# Reading the interface of a nanobody and an ABM domain protein

The starting design was a nanobody (VHH) modelled against a largely helical face of an ABM domain-containing protein from Bacillota.

Target: MIKIVAKNTIKIEEKETYIKLAKELIEKSRQEAGCISYSLFEDLNDESVLTFIEEWQDQKAIDLHNNSDHFKLLFPLLVNLSVGSFEVNLYKEV

Starting nanobody: EVQLVESGGGLVQPGGSLTLSCAASGFIFSENVMAWYRQAPGKKRELVAGIMDSGSALYMDSVKGRFTISRDNAKNSVYLQMNSLRAEDTAVYYCARFRVPKPPSGKYDQSWGQGTLVTVSS

Here is the predicted structure of the unmutated complex.
């Protein structure tokens, strides 16, 4: 099991659109066989920071996700609604 | 040099149709998501539709069922077929491209055309 934490700072005026597109990404990603969980969270101290928290069976599942039509279509559109670069960190349970 | 050149805008009556075209050059077309945006007077620029190299497309609710995005990878071109046009569709329409960033990090790479005006008036 691999956990992904993907932190995004969004343009606050675009927040409603961001969440709408993100929900489509979440819905389609949850249908992937190797997806254990996929959700979007708002930072309690900064409403402009939205973070995807994902759990995948293994690296092969992540590679399939990154090559999926829904990721390739939606990810660039979500990045366009963000300010600056995004942060992605991968974790294993200890 | 990246170039995106829109054409096909004009004046049309409500209920009419238009086809917008965007000719692209200066980048690897198949590695980019192509999109149409629009900006009405006094409004922010908004996404209309997007399409990836496979032909998979996404539409915002305001245009779903009326507009069709397509692309011709051999001609480096993207199109927007607009049917059942309404006054609220009046805007400058922009062609855009977005290169998919590679995880774990990266800045998005984007380019915009100059726009083509669509006016829907009775």
């Amino acid at each position: 099991m691999i956990k992904i934490v993907a932190k995004n700072t969004i343009k606050i005026e675009e927040k409603e659109t961001y969440i709408k597109l993100a929900k489509e990404l979440i819905e389609k990603s949850r249908q992937e066989a190797g997806c254990i969980s996929y959700s979007l969270f708002e930072d309690l101290n900064d409403e402009s920071v939205l973070t995807f928290i994902e759990e995948w069976q293994d690296q092969k599942a992540i590679d399939l996700h990154n090559n999926s039509d829904h990721f390739k279509l939606l990810f660039p559109l979500l990045v366009n609604l963000s300010v600056g670069s995004f942060e992605v960190n991968l974790y294993k349970e200890v | 040099e990246v170039q995106l050149v829109e054409s096909g805008g004009g004046l049309v009556q409500p209920g009419g149709s238009l086809t917008l075209s965007c000719a692209a050059s200066g980048f690897i077309f198949s590695e980019n998501v192509m999109a149409w945006y629009r900006q009405a007077p006094g409004k922010k620029r908004e996404l209309v539709a997007g399409i990836m190299d496979s032909g998979s497309a996404l539409y915002m609710d305001s245009v779903k069922g009326r507009f069709t995005i397509s692309r011709d990878n051999a001609k480096n071109s993207v199109y927007l077929q607009m049917n059942s046009l309404r006054a609220e569709d009046t805007a400058v329409y922009y062609c855009a491209r977005f290169r998919v960033p590679k995880p774990p990090s990266g800045k998005y790479d984007q380019s915009w055309g100059q726009g083509t005006l669509v006016t829907v008036s009775s």

Every structure and binding outcome here was computed, with no affinity measurement behind it. Numbering runs sequentially along each chain and follows no antibody scheme.

The nanobody sat mainly over the target's stretch from Asp69 to Asn80. Its Val33 (CDR1), Met52 and Leu58 (CDR2) gathered around target Leu73, while its Ser54 and Ser56 hydrogen-bonded to target Asp69. CDR3 covered target Phe75, Pro76, Leu77, Val79 and Asn80. From the framework, Tyr37 hydrogen-bonded to target Asn80, Leu47 rested on target Leu77, and Lys44 formed a salt bridge with target Glu14.

Each mutant was made from and compared with the template, meaning the best design so far. All changes were in the nanobody.

## P103Y

Pro103 in CDR3 only grazed target Asn66. With tyrosine there, predicted affinity stayed about the same. The new ring brushed target Asn66 and Leu90, probably too lightly to add anything.

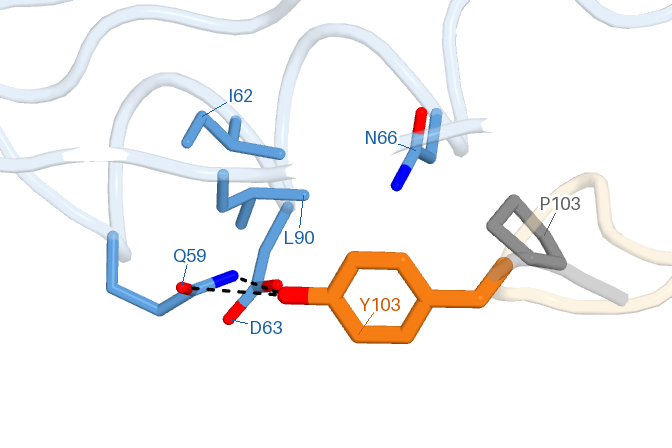
P103Y near target Ile62, Asn66 and Leu90, with the old side chain gray, the new one orange and target residues blue. In every panel, a dashed line is a polar contact in that particular model; the text follows the consensus of the predictions, so the two can differ.

## G50P

Gly50 in CDR2, in faint contact with target Leu73, became proline. Predicted binding was essentially unchanged. Proline settled against target Leu73 and Leu77, but the nanobody's Tyr37 lost its hydrogen bond to target Asn80, so gains and losses may have cancelled.

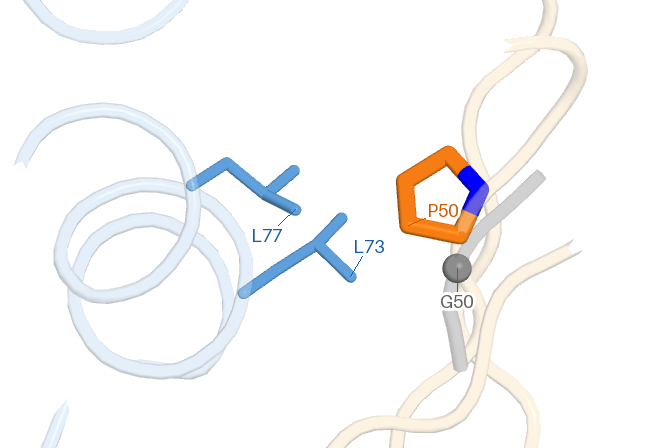
G50P beside target Leu73 and Leu77.

## P104Y

Pro104 in CDR3 skimmed target Phe86 and Val88. The tyrosine mutant was predicted to bind more tightly and became the template. Tyr104 lay against target Phe71 and Val88, suggesting that its larger ring reached hydrophobic surface that proline could not cover.

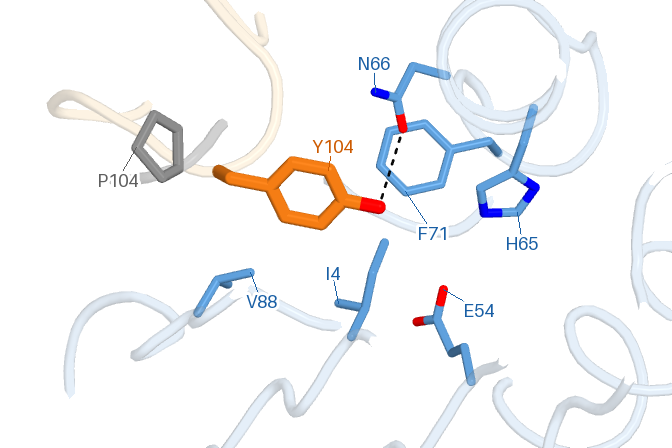
P104Y among target Glu54, Asn66, Phe71 and Val88.

## Y108L

Leucine replaced CDR3's Tyr108, which rested on target Phe75, Val79 and Ser85. Predicted affinity rose, and the change was kept. Leu108 held on to target Val79 and met Pro76 and Asn80 there too. A compact aliphatic side chain may fit these helical turns better than a long aromatic one.

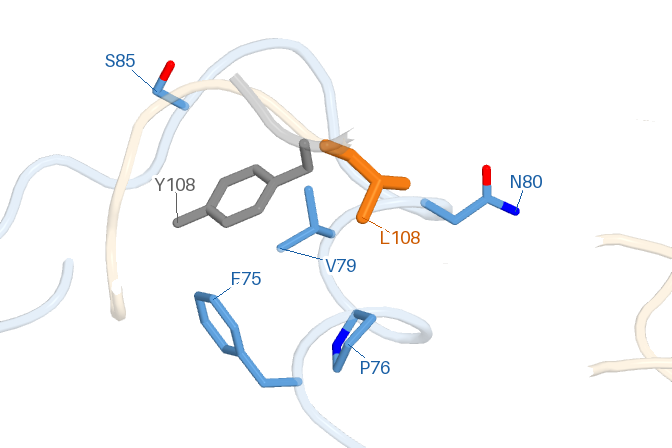
Y108L with target Phe75, Pro76, Val79, Asn80 and Ser85.

## G50W

Gly50, still just within reach of target Leu73, was changed to tryptophan. By the model, this mutant was far less likely to bind. No reliable complex emerged, so its contacts were unknown, but there was probably no room for an indole ring.

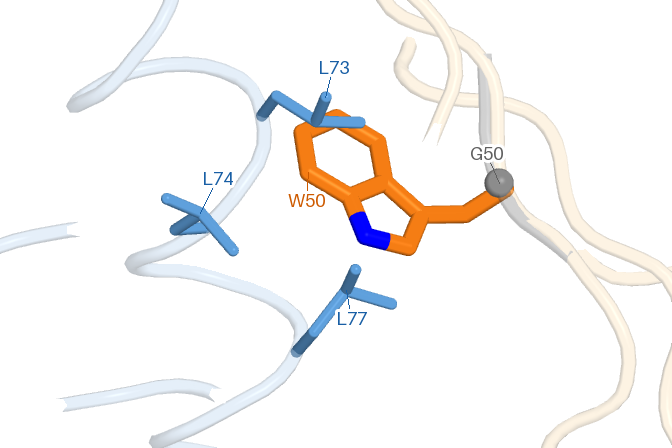
G50W laid onto the template's pose, with target Leu73, Leu74 and Leu77.

## M52E and A57W

In CDR2, Met52 contacted target Asp69, Lys72 and Leu73, while Ala57 grazed that same leucine. Changing them to glutamate and tryptophan left predicted affinity about level. Glu52 still met target Leu73 but brought a negative charge close to target Asp69, and Trp57 remained peripheral. Any repulsion was apparently small or offset.

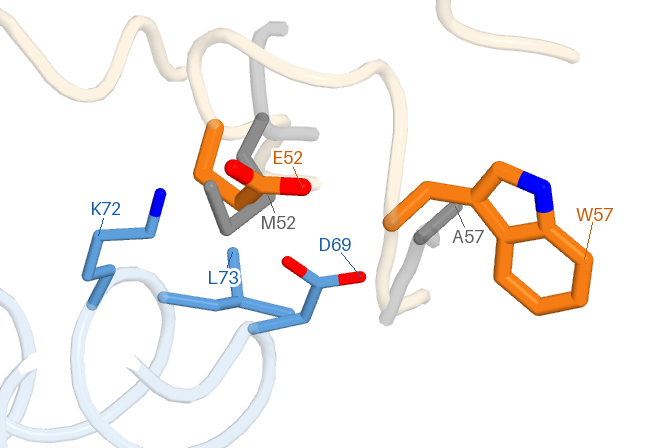
M52E and A57W near target Asp69, Lys72 and Leu73.

## V33Q and G106H

Val33, which leaned on target Leu73, became glutamine, and CDR3's Gly106, which had no steady partner, became histidine. Predicted binding was much weaker. His106 reached target Ser85, but Gln33 merely brushed target Lys72, and the nanobody's Lys44 lost its salt bridge. Putting a polar amide beside a hydrophobic patch was a plausible cause, though neither change was tested alone.

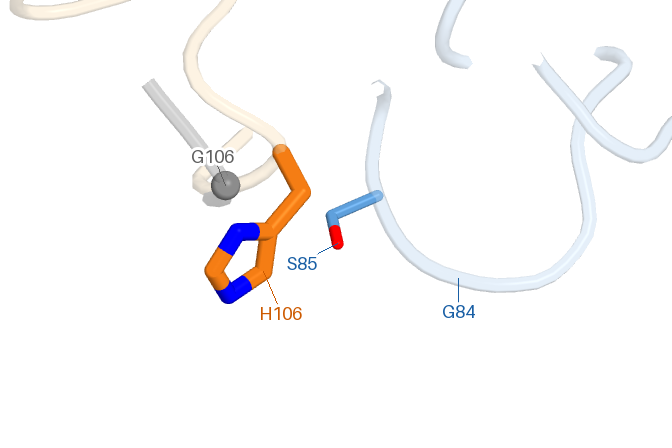
G106H beside target Gly84 and Ser85.

## S56A

This change removed the hydroxyl from Ser56 in CDR2, a hydrogen-bond partner of target Asp69. Predicted affinity held steady. Ala56 still nestled against the aspartate, which suggested that this particular hydrogen bond was dispensable.

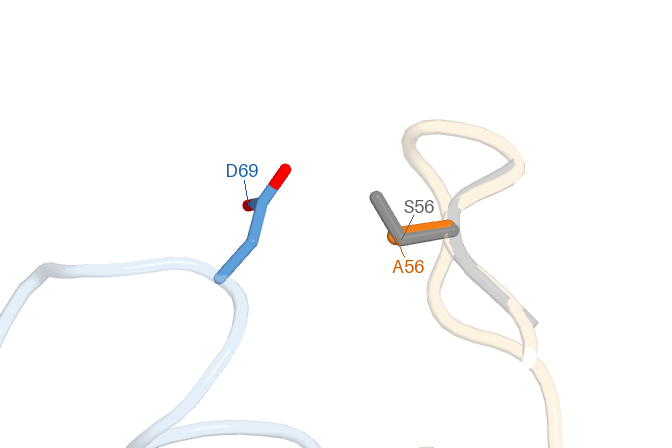
S56A next to target Asp69.

## G50L and Y104A

Leucine replaced Gly50 at the edge of target Leu73. Alanine replaced Tyr104, which in this template hydrogen-bonded to target Glu54 and lay against target Phe71 and Val88. Predicted affinity fell sharply, and the nanobody could not be placed with confidence. Crowding at position 50, loss of the ring at 104, or both could have been responsible.

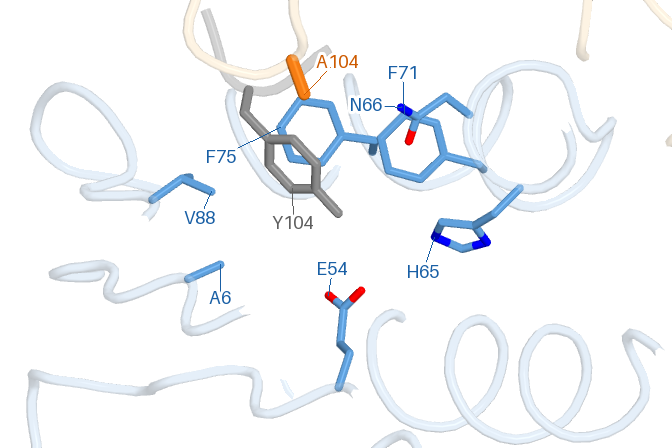
Y104A laid onto the template's pose, with target Glu54, Phe71, Phe75 and Val88.

## G50I

Here Gly50, with its light touch on target Leu73, was changed on its own to isoleucine. The mutant was predicted to bind far more weakly and gave no trustworthy pose. Taken with the other changes here, this pointed to a space that could hold a compact proline but not a bulky side chain, however hydrophobic.

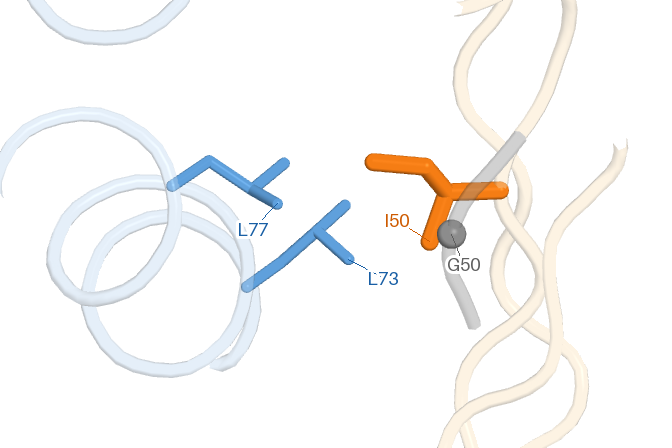
G50I with target Leu73 and Leu77.

## S56G

Ser56, hydrogen-bonded to target Asp69, was cut back to glycine. Predicted binding weakened. Gly56 only skimmed target Leu73, and the nanobody's Leu47 lost contact with target Leu21. Since alanine had been tolerated, the beta carbon probably mattered more than the hydroxyl, either for contact or for restraining the loop.

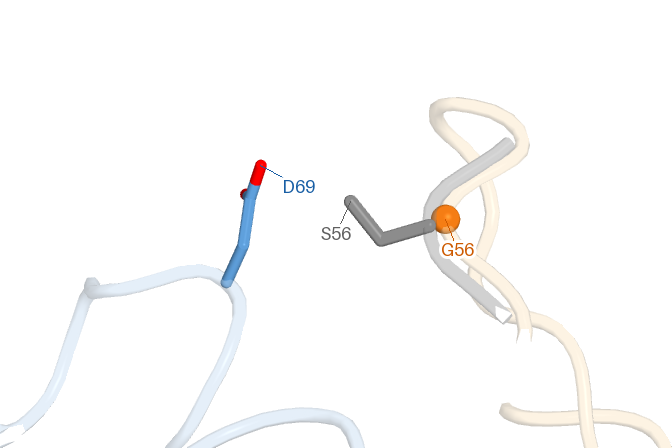
S56G near target Asp69.

## L58T

Leu58 in CDR2 sat against target Leu21 and Leu74. Threonine raised predicted affinity, and this mutant became the template. Thr58 hydrogen-bonded to target Glu24 while touching target Leu73 and Leu74, and the nanobody's Val33 gained contacts with target Pro76 and Leu77. With both a hydroxyl and a methyl, threonine seemed suited to this border between charged and greasy surface.

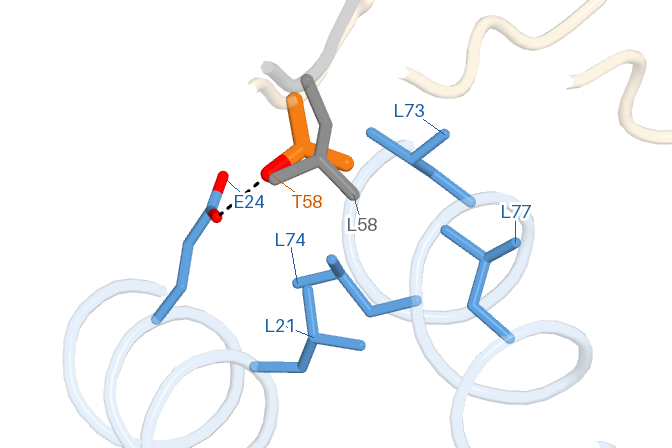
L58T among target Leu21, Glu24, Leu73 and Leu74.

## T58M

Methionine then replaced Thr58, the link to target Glu24, Leu73 and Leu74. The model rated this mutant less likely to bind. Met58 lay on target Leu73 and Leu77, but the hydrogen bond and the added contacts of nanobody Val33 disappeared. Like leucine, methionine presumably offered the glutamate too little.

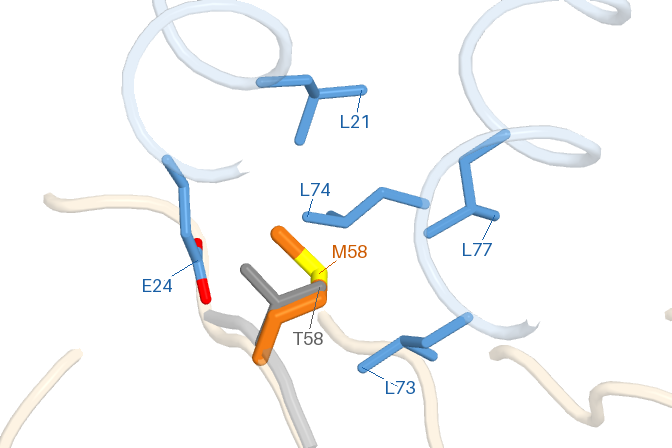
T58M with target Glu24, Leu73, Leu74 and Leu77.

## T58K and Y104F

Thr58, bonded to target Glu24, became lysine. Tyr104, which touched target Ala6, Phe71, Phe75 and Val88 and bonded to target Glu54, became phenylalanine. Predicted binding was about as strong as before. Lys58 formed a salt bridge with target Glu24, and Phe104 settled on target Phe75, Val79 and Phe86. Lysine may have been another workable partner for the glutamate, though the two changes could have masked each other.

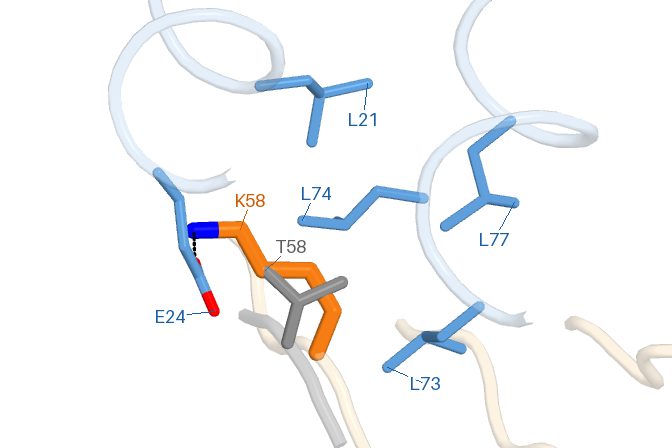
T58K beside target Leu21, Glu24, Leu73 and Leu74.

## G106R

Gly106 in CDR3 had no lasting contact with the target. Arginine made little difference to predicted affinity. It hydrogen-bonded to target Asn8 and lay along target Phe75, Val79 and Phe86, but the nanobody's Val33 let go of target Pro76 and Leu77. Contacts seemed to have been traded without net gain.

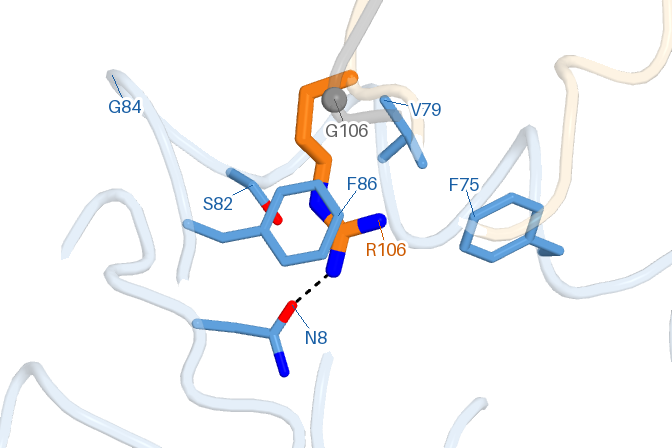
G106R among target Asn8, Phe75, Val79 and Phe86.

## Q110T

Gln110 in CDR3 brushed target Asn80. The threonine mutant was about as likely to bind as the template, by the model. Thr110 found no steady partner, consistent with a position that contributed little.

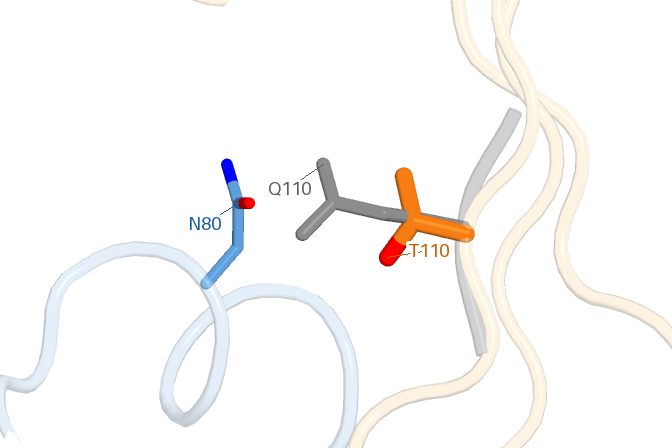
Q110T near target Asn80.

## V33Y and Y104W

Tyrosine replaced Val33, which sat on target Leu73, Pro76 and Leu77, and tryptophan replaced Tyr104, whose target partners included Glu54, Phe71 and Val88. Predicted affinity dropped steeply, with no dependable model of the complex. Either enlargement could have overfilled its site, and the pair did not reveal which.

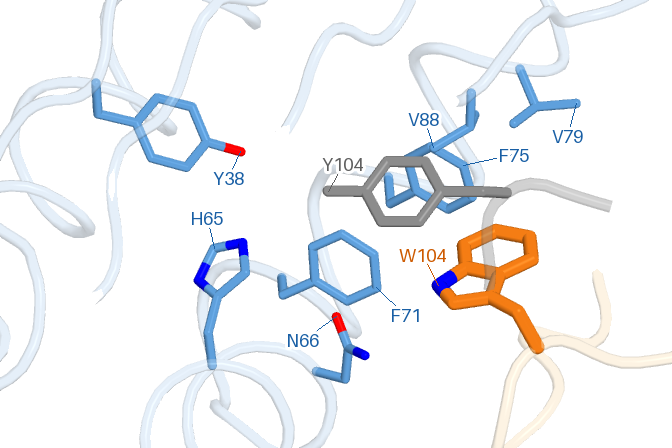
Y104W laid onto the template's pose, with target Asn66, Phe71, Phe75 and Val88.

## M52V and K102S

Met52, against target Asp69, Lys72 and Leu73, became valine, while CDR3's Lys102, without a steady contact, became serine. Predicted binding was stronger, and both changes were carried forward. Val52 retained target Lys72 and Leu73, and Ser102 grazed target Phe75 and Phe86. The nanobody's Tyr104 left target Phe75, gaining a hydrogen bond to target Asn66 and contact with target Leu90. A neater fit in CDR2 or a resettled CDR3 could explain the gain.

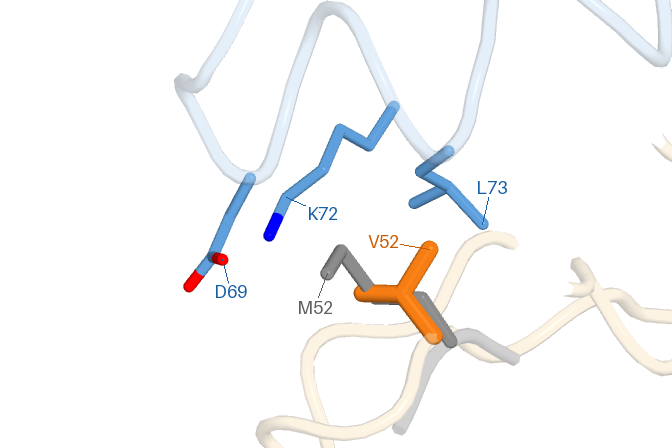
M52V beside target Asp69, Lys72 and Leu73.

## V52H and F98G

Histidine replaced Val52, on target Lys72 and Leu73, and glycine replaced CDR3's Phe98, on target Leu77 and Asn80. This mutant was predicted to bind much more weakly. His52 kept valine's partners, but Gly98 hardly reached the target, and the nanobody's Ser54 and Ser56 lost their bonds to target Asp69. New backbone hydrogen bonds from nanobody Arg97 and Arg99 to target Asn80 apparently could not compensate. Uncovering target Leu77 was a likely cost, although histidine may also have disturbed CDR2.

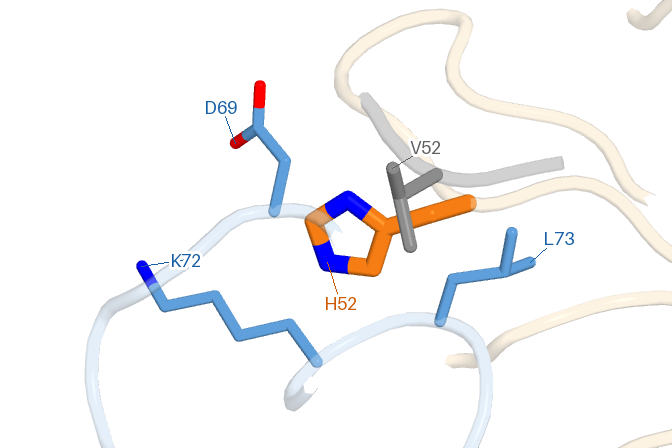
V52H with target Asp69, Lys72 and Leu73.

## The final design: M52V, L58T, K102S, P104Y and Y108L

The best design overall carried these five changes. It was predicted to bind far more tightly than the start, and its interface was modelled with confidence.

Final nanobody: EVQLVESGGGLVQPGGSLTLSCAASGFIFSENVMAWYRQAPGKKRELVAGIVDSGSATYMDSVKGRFTISRDNAKNSVYLQMNSLRAEDTAVYYCARFRVPSPYSGKLDQSWGQGTLVTVSS

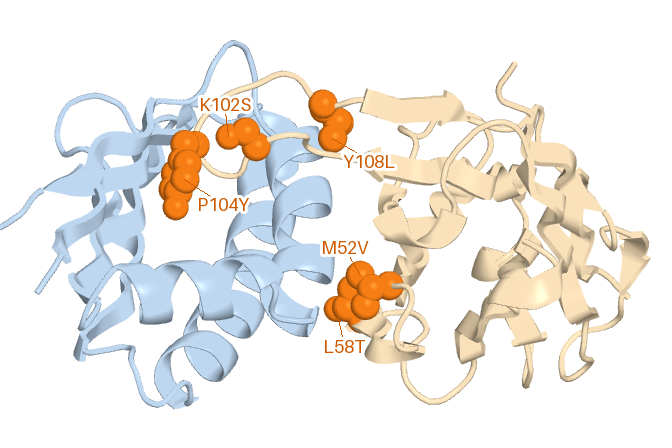
The whole final complex, with the target pale blue, the nanobody pale orange and side chains that differ from the start as orange spheres.

## What this target wants from a binder

The predictions favored hydrophobic cover over the target's Leu73 to Val79 stretch. In the nanobody, this came from modest aliphatic side chains at Val33, Leu47, Val52, Val100 and Leu108, plus the ring of Phe98. Tyrosine at 104 extended the interface, ending up against target Leu90 and bonded to target Asn66.

Around that core, the favored design supplied polar partners: Thr58 for target Glu24, Ser54 and Ser56 for target Asp69, Tyr37 for target Asn80, and salt bridges from Lys44 to target Glu14 and from Asp61 to target Lys20. Of these nanobody positions, only 58 and 56 were varied. Threonine beat leucine and methionine at 58, and either serine or alanine served at 56.

The predictions argued against bulky residues at nanobody position 50 and glycine at 56. Larger or more polar replacements for Val33, loss of the Phe98 ring, and alanine or tryptophan at 104 also looked risky, though each appeared only in a double mutant. Extra contacts alone, as with arginine at 106, were no guarantee of stronger predicted binding.